Substitutions in a minibinder against a plant kinase domain

The target was the catalytic domain of a serine-threonine/tyrosine-protein kinase from Mesangiospermae.

Target sequence: MSSFLALSQDLASGYGAPEVDMSGQYSLKSDVYSFGVVMLELLTGRKPYDSSRQRSEQSLVRWATPQLHDIDALSKMVDPSLKGLYPVKSLSRFADVVALCIQLEPEFRPPMSEVVQALVRLVQRANMSRRTVGNEQGSSIRAEIPEPHDIS

Starting binder: GLTAEERIEAFKADVDKNYPNKELLVGSARIVQLVNKKLDEIEGDSEEDRAERSFLRALKRVFLKALRIFGKRSGVDAEDLDEVIELLEQ

Predicted starting complex, target first:
Amino acid sequence: MSSFLALSQDLASGYGAPEVDMSGQYSLKSDVYSFGVVMLELLTGRKPYDSSRQRSEQSLVRWATPQLHDIDALSKMVDPSLKGLYPVKSLSRFADVVALCIQLEPEFRPPMSEVVQALVRLVQRANMSRRTVGNEQGSSIRAEIPEPHDIS
Amino acid sequence: GLTAEERIEAFKADVDKNYPNKELLVGSARIVQLVNKKLDEIEGDSEEDRAERSFLRALKRVFLKALRIFGKRSGVDAEDLDEVIELLEQ
Repeated sequence: MSSFLALSQDLASGYGAPEVDMSGQYSLKSDVYSFGVVMLELLTGRKPYDSSRQRSEQSLVRWATPQLHDIDALSKMVDPSLKGLYPVKSLSRFADVVALCIQLEPEFRPPMSEVVQALVRLVQRANMSRRTVGNEQGSSIRAEIPEPHDIS
Repeated sequence: GLTAEERIEAFKADVDKNYPNKELLVGSARIVQLVNKKLDEIEGDSEEDRAERSFLRALKRVFLKALRIFGKRSGVDAEDLDEVIELLEQ
């Protein structure tokens, strides 16, 4: 039995993956998407849907997705209350994880274990002057290869 | 009695055994624990130190919110979830 049904009614607005709208069924991959929306909401300070904004900005995912890969655009979309008090490389790496999670097709989204591992690495490596990526265990979320093998 | 860490580990073990969304819930708790540890390690007050603390605090808020949303969505007992979130906020 899916235990998600009762809770989806409390939190469904704006966090649900596109395929959930069609099937009515949550899955592990749709939860990856929903987690991506939570991360994006907190990064930008925007609700997942805001009818008070102009049409091109009403859907958070739609507005943010083309900007996640553009460093200049990314810095402008960050929640103003965070106002430049964050390491640029950490922000960019965080945005890369978000982008993978909110992909339209569920099969392109990484499994949750890989998302968590990427974020653990991001926290452990909060050093803007270091480049030690090659020794870290586990697959890079940026690599679309689904290999779970470590690099060490 | 159980320490805060022991209660958090017990929660993670229970979730790992009993809930399909275990990787998100356990992962979020683990990330907050790591963030708390990293915040404790930052002792300076340089611009870089302040930026790092600000980013880590923002991440902490992300993952605490994720725990609340997805714990509730998964049917985790509300009192257990609230207790763990309070322990992680420390």

All structures and binding effects described here were inferred by computation rather than observed.

The first step changed binder leucine 24 to asparagine, and the variant was predicted to associate less readily than its parent, the starting design. In helix 2, Leu24 had rested against target Phe35 and Met112. Asn24 kept Met112 and hydrogen-bonded to target Asp31, but lost Phe35, and the binder shifted. The polar bond probably could not repay the lost nonpolar packing, and leucine stayed.

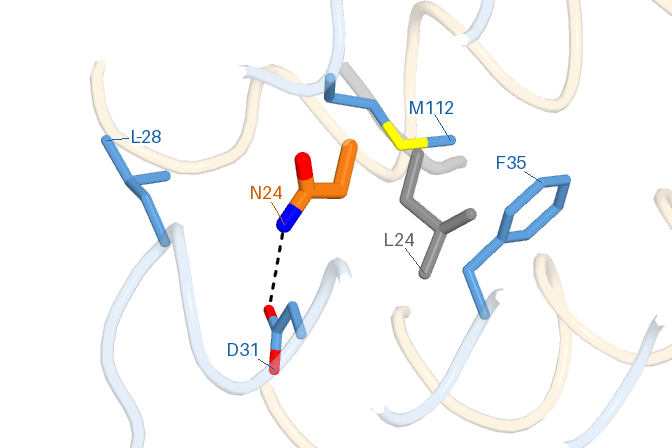
Leucine 24 (gray) to asparagine (orange), with target Leu28, Asp31, Phe35 and Met112 in blue. Each close-up shows one of several predicted models, with close polar atoms joined by dashes; the text follows the consensus of the predictions, so the two can differ.

Given leucine 59 to asparagine, the binder was expected to bind about as before. This helix 3 residue traded target Phe94 for Val123, while binder Glu48 and Asp49 gained salt bridges to target Arg130. Gains may have offset losses; the parent was kept.

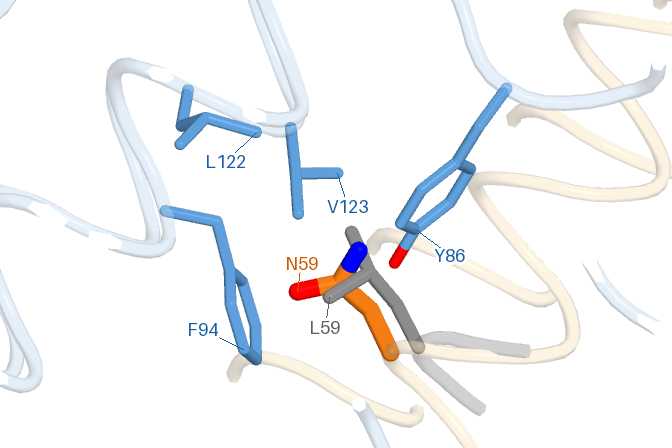
Leucine 59 to asparagine, with target Phe94 and Val123.

The predicted consequence of serine 28 to tyrosine was greatly weakened binding. Ser28, in helix 2, had no steady partner. Tyrosine reached target Phe35 and Met112, but binder Glu23 lost its packing and backbone hydrogen bond with target Ser113. The ring possibly crowded a patch that binder Leu24 already covered, and it was not retained.

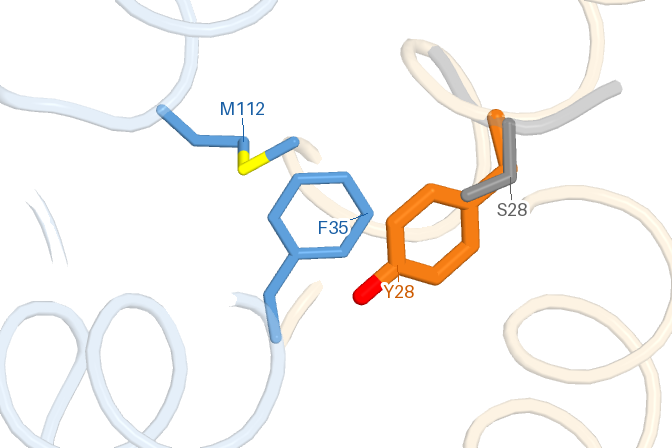
Serine 28 to tyrosine, with target Phe35 and Met112.

Phenylalanine 63 to tyrosine was tried, and modelled binding dropped. In helix 3, Phe63 had lain against target Phe35 and Leu119. Tyr63 exchanged Leu119 for target Val38, and the binder moved, giving up contacts on helices 2 and 3. The added hydroxyl may have been hard to fit among these nonpolar side chains. The parent stood.

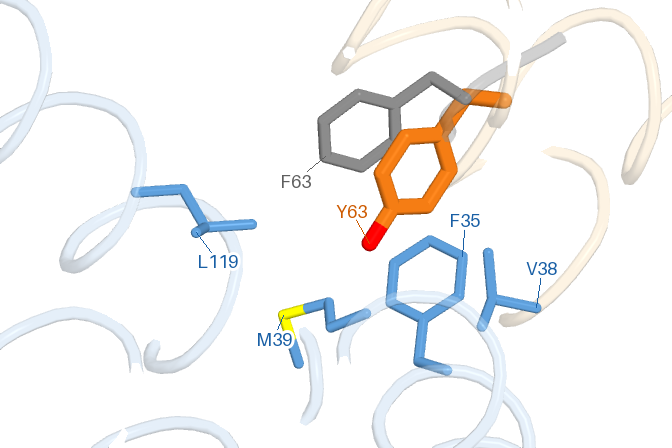
Phenylalanine 63 to tyrosine, with target Phe35, Val38 and Leu119.

The serine 74 to aspartate variant was computed to associate more readily than the parent. Ser74, in helix 3, had only grazed target Leu7, and aspartate found no steady partner, so the contacts did not explain the gain. This design became the parent.

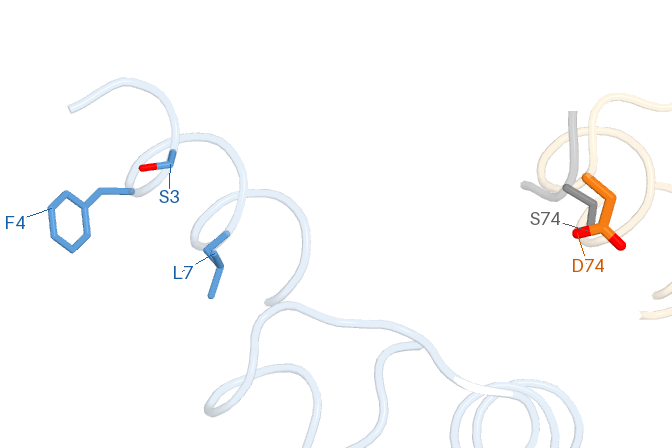
Serine 74 to aspartate, with target Ser3, Phe4 and Leu7.

With alanine 51 to tyrosine, the binder was expected to bind worse. Ala51, in helix 3, had nestled against the target loop of Leu85, Tyr86 and Pro87. Tyrosine lost the Tyr86 contact, suggesting that a large ring fitted this loop less well than a methyl group. Alanine stayed.

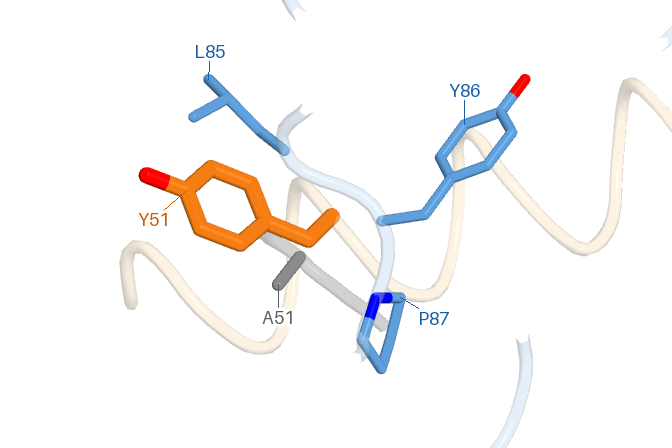
Alanine 51 to tyrosine, with target Leu85, Tyr86 and Pro87.

Changing lysine 65 to arginine preserved predicted binding. From helix 3, either side chain hydrogen-bonded to target Tyr15, touched Val38 and formed a salt bridge with Glu41, although arginine lost target Leu42. A long, positively charged side chain apparently sufficed, and the parent kept lysine.

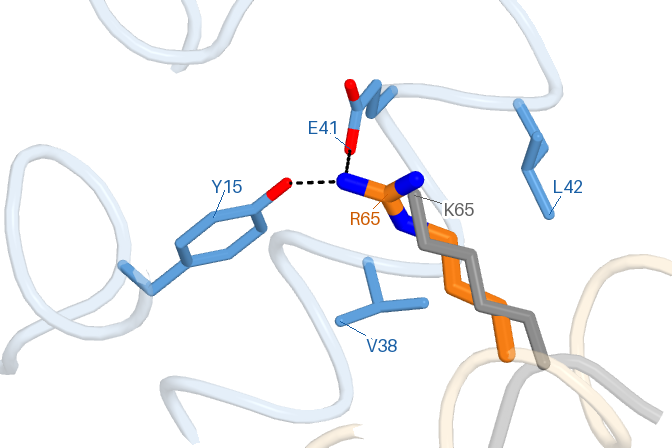
Lysine 65 to arginine, with target Tyr15, Val38, Glu41 and Leu42.

The next step tried phenylalanine 55 to leucine, and binding fell in the model. The helix 3 ring had spanned target Pro87, Ser90, Phe94 and Leu122, whereas leucine reached only Leu122. Being hydrophobic was seemingly not enough without the breadth of the ring, and Phe55 remained.

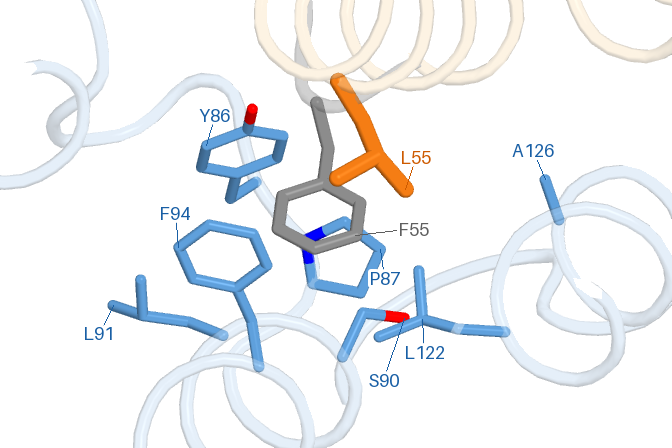
Phenylalanine 55 to leucine, with target Pro87, Ser90, Phe94 and Leu122.

The variant carrying alanine 58 to leucine was predicted to associate more readily. In the parent, Ala58 of helix 3 had made no lasting contact. Leucine extended to target Leu42 and Leu43, probably filling vacant hydrophobic space, while binder Glu52 and Ser54 gained hydrogen bonds to the target backbone at Asn127 and Leu85, respectively. Leu58 joined Asp74 in the new parent.

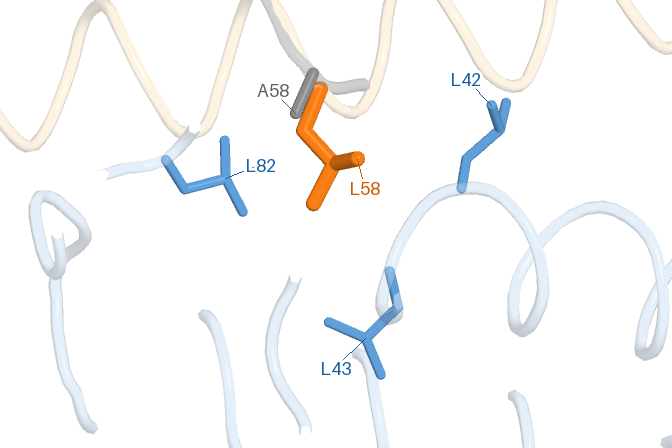
Alanine 58 to leucine, with target Leu42, Leu43 and Leu82.

Given glutamate 48 to glutamine, the binder was expected to bind much the same. Glu48, in helix 3, had just brushed target Arg130, and the neutral amide hydrogen-bonded to target Ser129 instead. Such bonds compete with water, which may be why this one added little. The parent was unchanged.

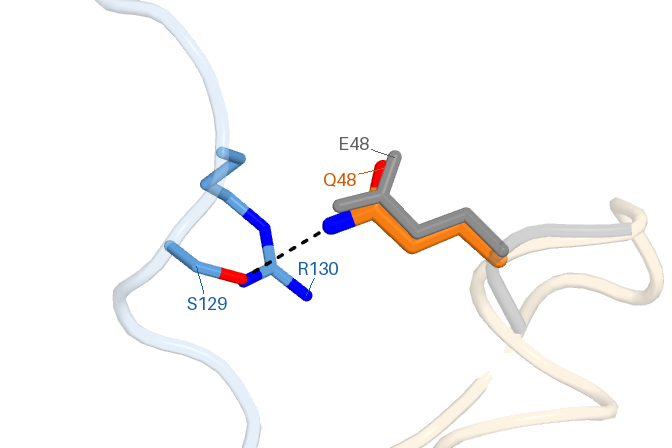
Glutamate 48 to glutamine, with target Ser129 and Arg130.

The computed consequence of alanine 51 to leucine was weakened binding. Leucine kept this parent's contacts with target Leu85 and Tyr86 and added Pro87. However, binder Phe55 lost Pro87, and binder Ser54 lost its hydrogen bond to the Leu85 backbone. As with tyrosine, extra bulk seemed to disturb the fit against the loop, and alanine was retained.

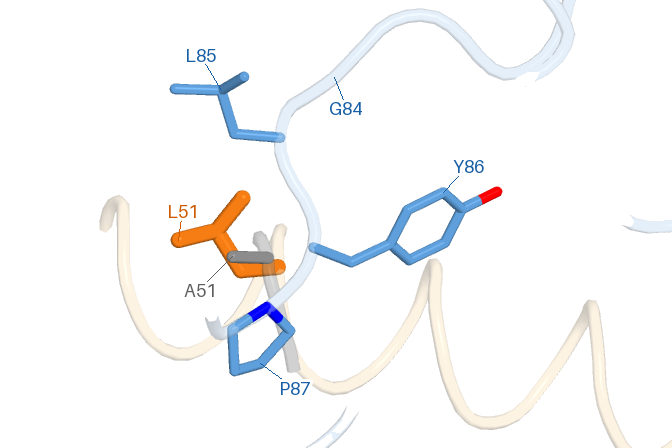
Alanine 51 to leucine, with target Leu85, Tyr86 and Pro87.

Glutamate 48 to aspartate was tried, and modelled binding held steady. The shorter acid gave up the glancing contact with target Arg130 and found no replacement. Together with the glutamine result, this suggested that the position contributed little. Glu48 stayed.

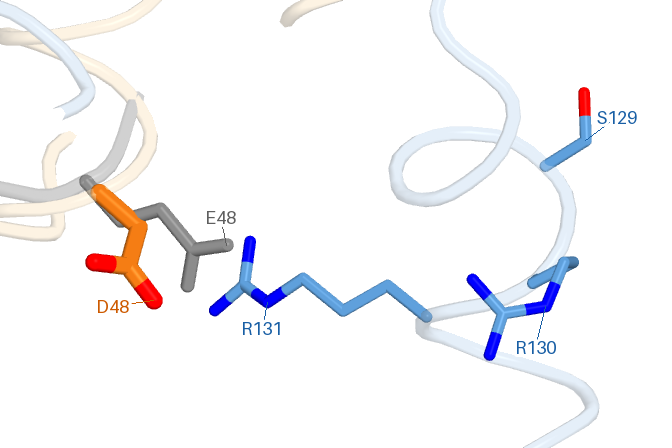
Glutamate 48 to aspartate, with target Ser129, Arg130 and Arg131.

The phenylalanine 70 to isoleucine variant was predicted to associate less readily than the parent. Phe70, in helix 3, had covered target Asp31, Ser34 and Phe35, but isoleucine met only Asp31. The shorter, branched side chain probably could not lie along the target helix as the flat ring had, and it was discarded.

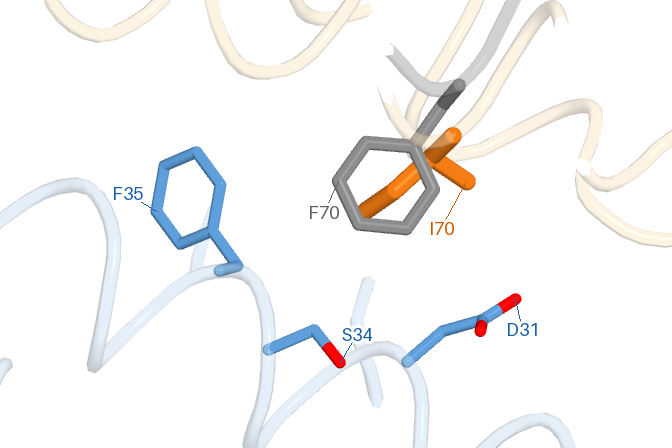
Phenylalanine 70 to isoleucine, with target Asp31, Ser34 and Phe35.

With leucine 58 to phenylalanine, the binder was expected to bind about equally well. The ring kept target Leu42 and Leu43 and added Leu82 and Phe94, while binder Leu56 lost target Val123 and Ala126. The site appeared to accept a larger hydrophobe without rewarding it, and leucine remained.

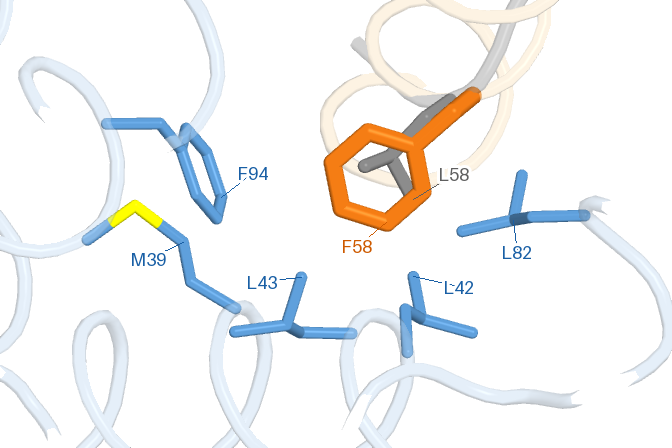
Leucine 58 to phenylalanine, with target Leu42, Leu43, Leu82 and Phe94.

Changing phenylalanine 63 to asparagine strengthened predicted binding. Asparagine only skimmed target Phe35 and Leu119, where the ring had packed. Elsewhere, binder Asn21 settled against target Leu28 and Asp31, binder Ile31 moved from target Val120 to Val116, and binder Phe70 lost target Phe35. A smaller residue may have let neighbours seat better, consistent with the loss for the larger tyrosine, though its own contacts did not explain the gain. Asn63 entered the parent.

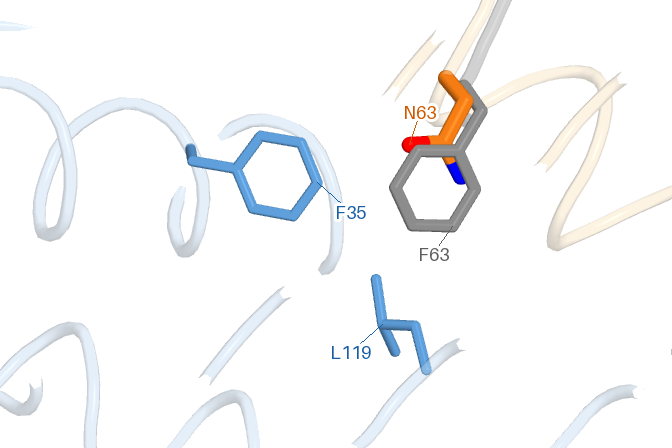
Phenylalanine 63 to asparagine, with target Phe35 and Leu119.

The next step tried binder lysine 38 to valine, and computed binding stayed level. From helix 2, lysine had lightly touched target Val123, Gln124 and Asn127. Valine sat more firmly against Val123 and Asn127, but binder Leu56 lost target Ala126, perhaps cancelling the benefit. Lysine was kept.

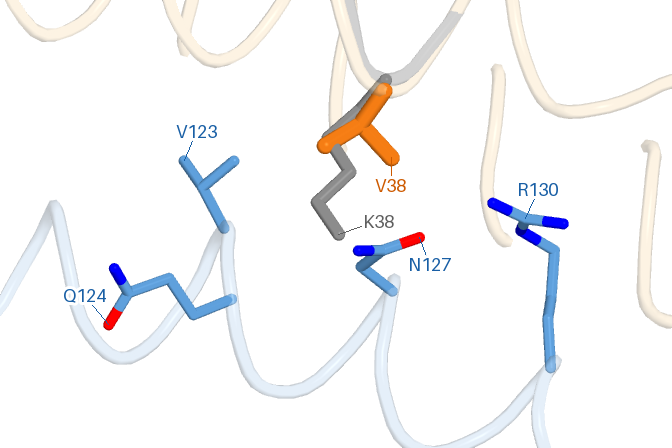
Lysine 38 to valine, with target Val123, Gln124 and Asn127.

The arginine 73 to glutamine variant was predicted to associate about as readily as the parent. Arg73, in helix 3, had touched target Leu11 and formed a salt bridge with target Asp31. Glutamine leaned on target Tyr26 and hydrogen-bonded to Asp31, suggesting that a neutral donor could stand in for the charge. The substitution was not carried forward.

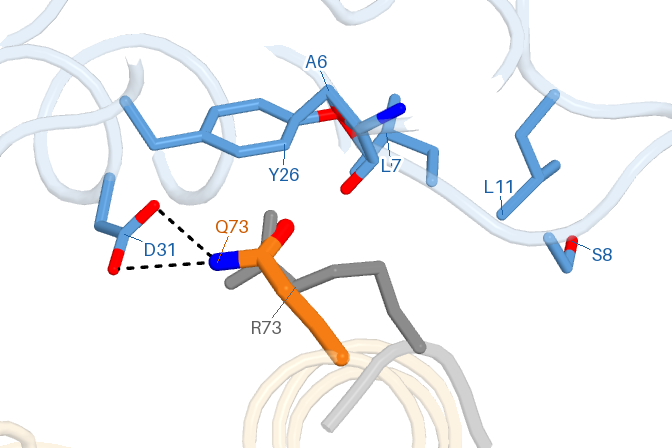
Arginine 73 to glutamine, with target Leu11, Tyr26 and Asp31.

The best design combined serine 74 to aspartate, alanine 58 to leucine and phenylalanine 63 to asparagine. It was predicted to bind far better than the starting binder, and its interface was modelled with confidence.

Final binder: GLTAEERIEAFKADVDKNYPNKELLVGSARIVQLVNKKLDEIEGDSEEDRAERSFLRLLKRVNLKALRIFGKRDGVDAEDLDEVIELLEQ

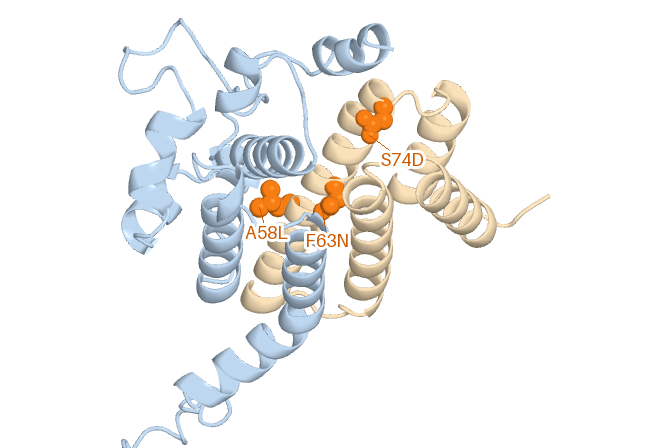
The final complex, with the target pale blue, the binder pale orange, and binder Leu58, Asn63 and Asp74 as orange spheres.

The predictions favored a largely hydrophobic face on binder helices 2 and 3. It needed leucine at 24 against target Phe35 and Met112, and broad phenylalanine rings at 55, by target Phe94 and Leu122, and at 70, by target Asp31 and Ser34. Leucine or phenylalanine at 58 suited target Leu42 and Leu43. Among the polar contacts, lysine or arginine at 65 paired with target Glu41, and arginine or glutamine at 73 with target Asp31. Asparagine at 63 and aspartate at 74 were favored for less evident reasons, while binder positions 38, 48 and 59 tolerated the substitutions tried.

The predictions disfavored bulk at binder position 51, against the target loop, and tyrosine at 63 or especially at 28. They also disfavored making Leu24 polar or trading the rings at 55 and 70 for smaller aliphatic side chains. Added bulk was favored only where the target appeared to have room for it.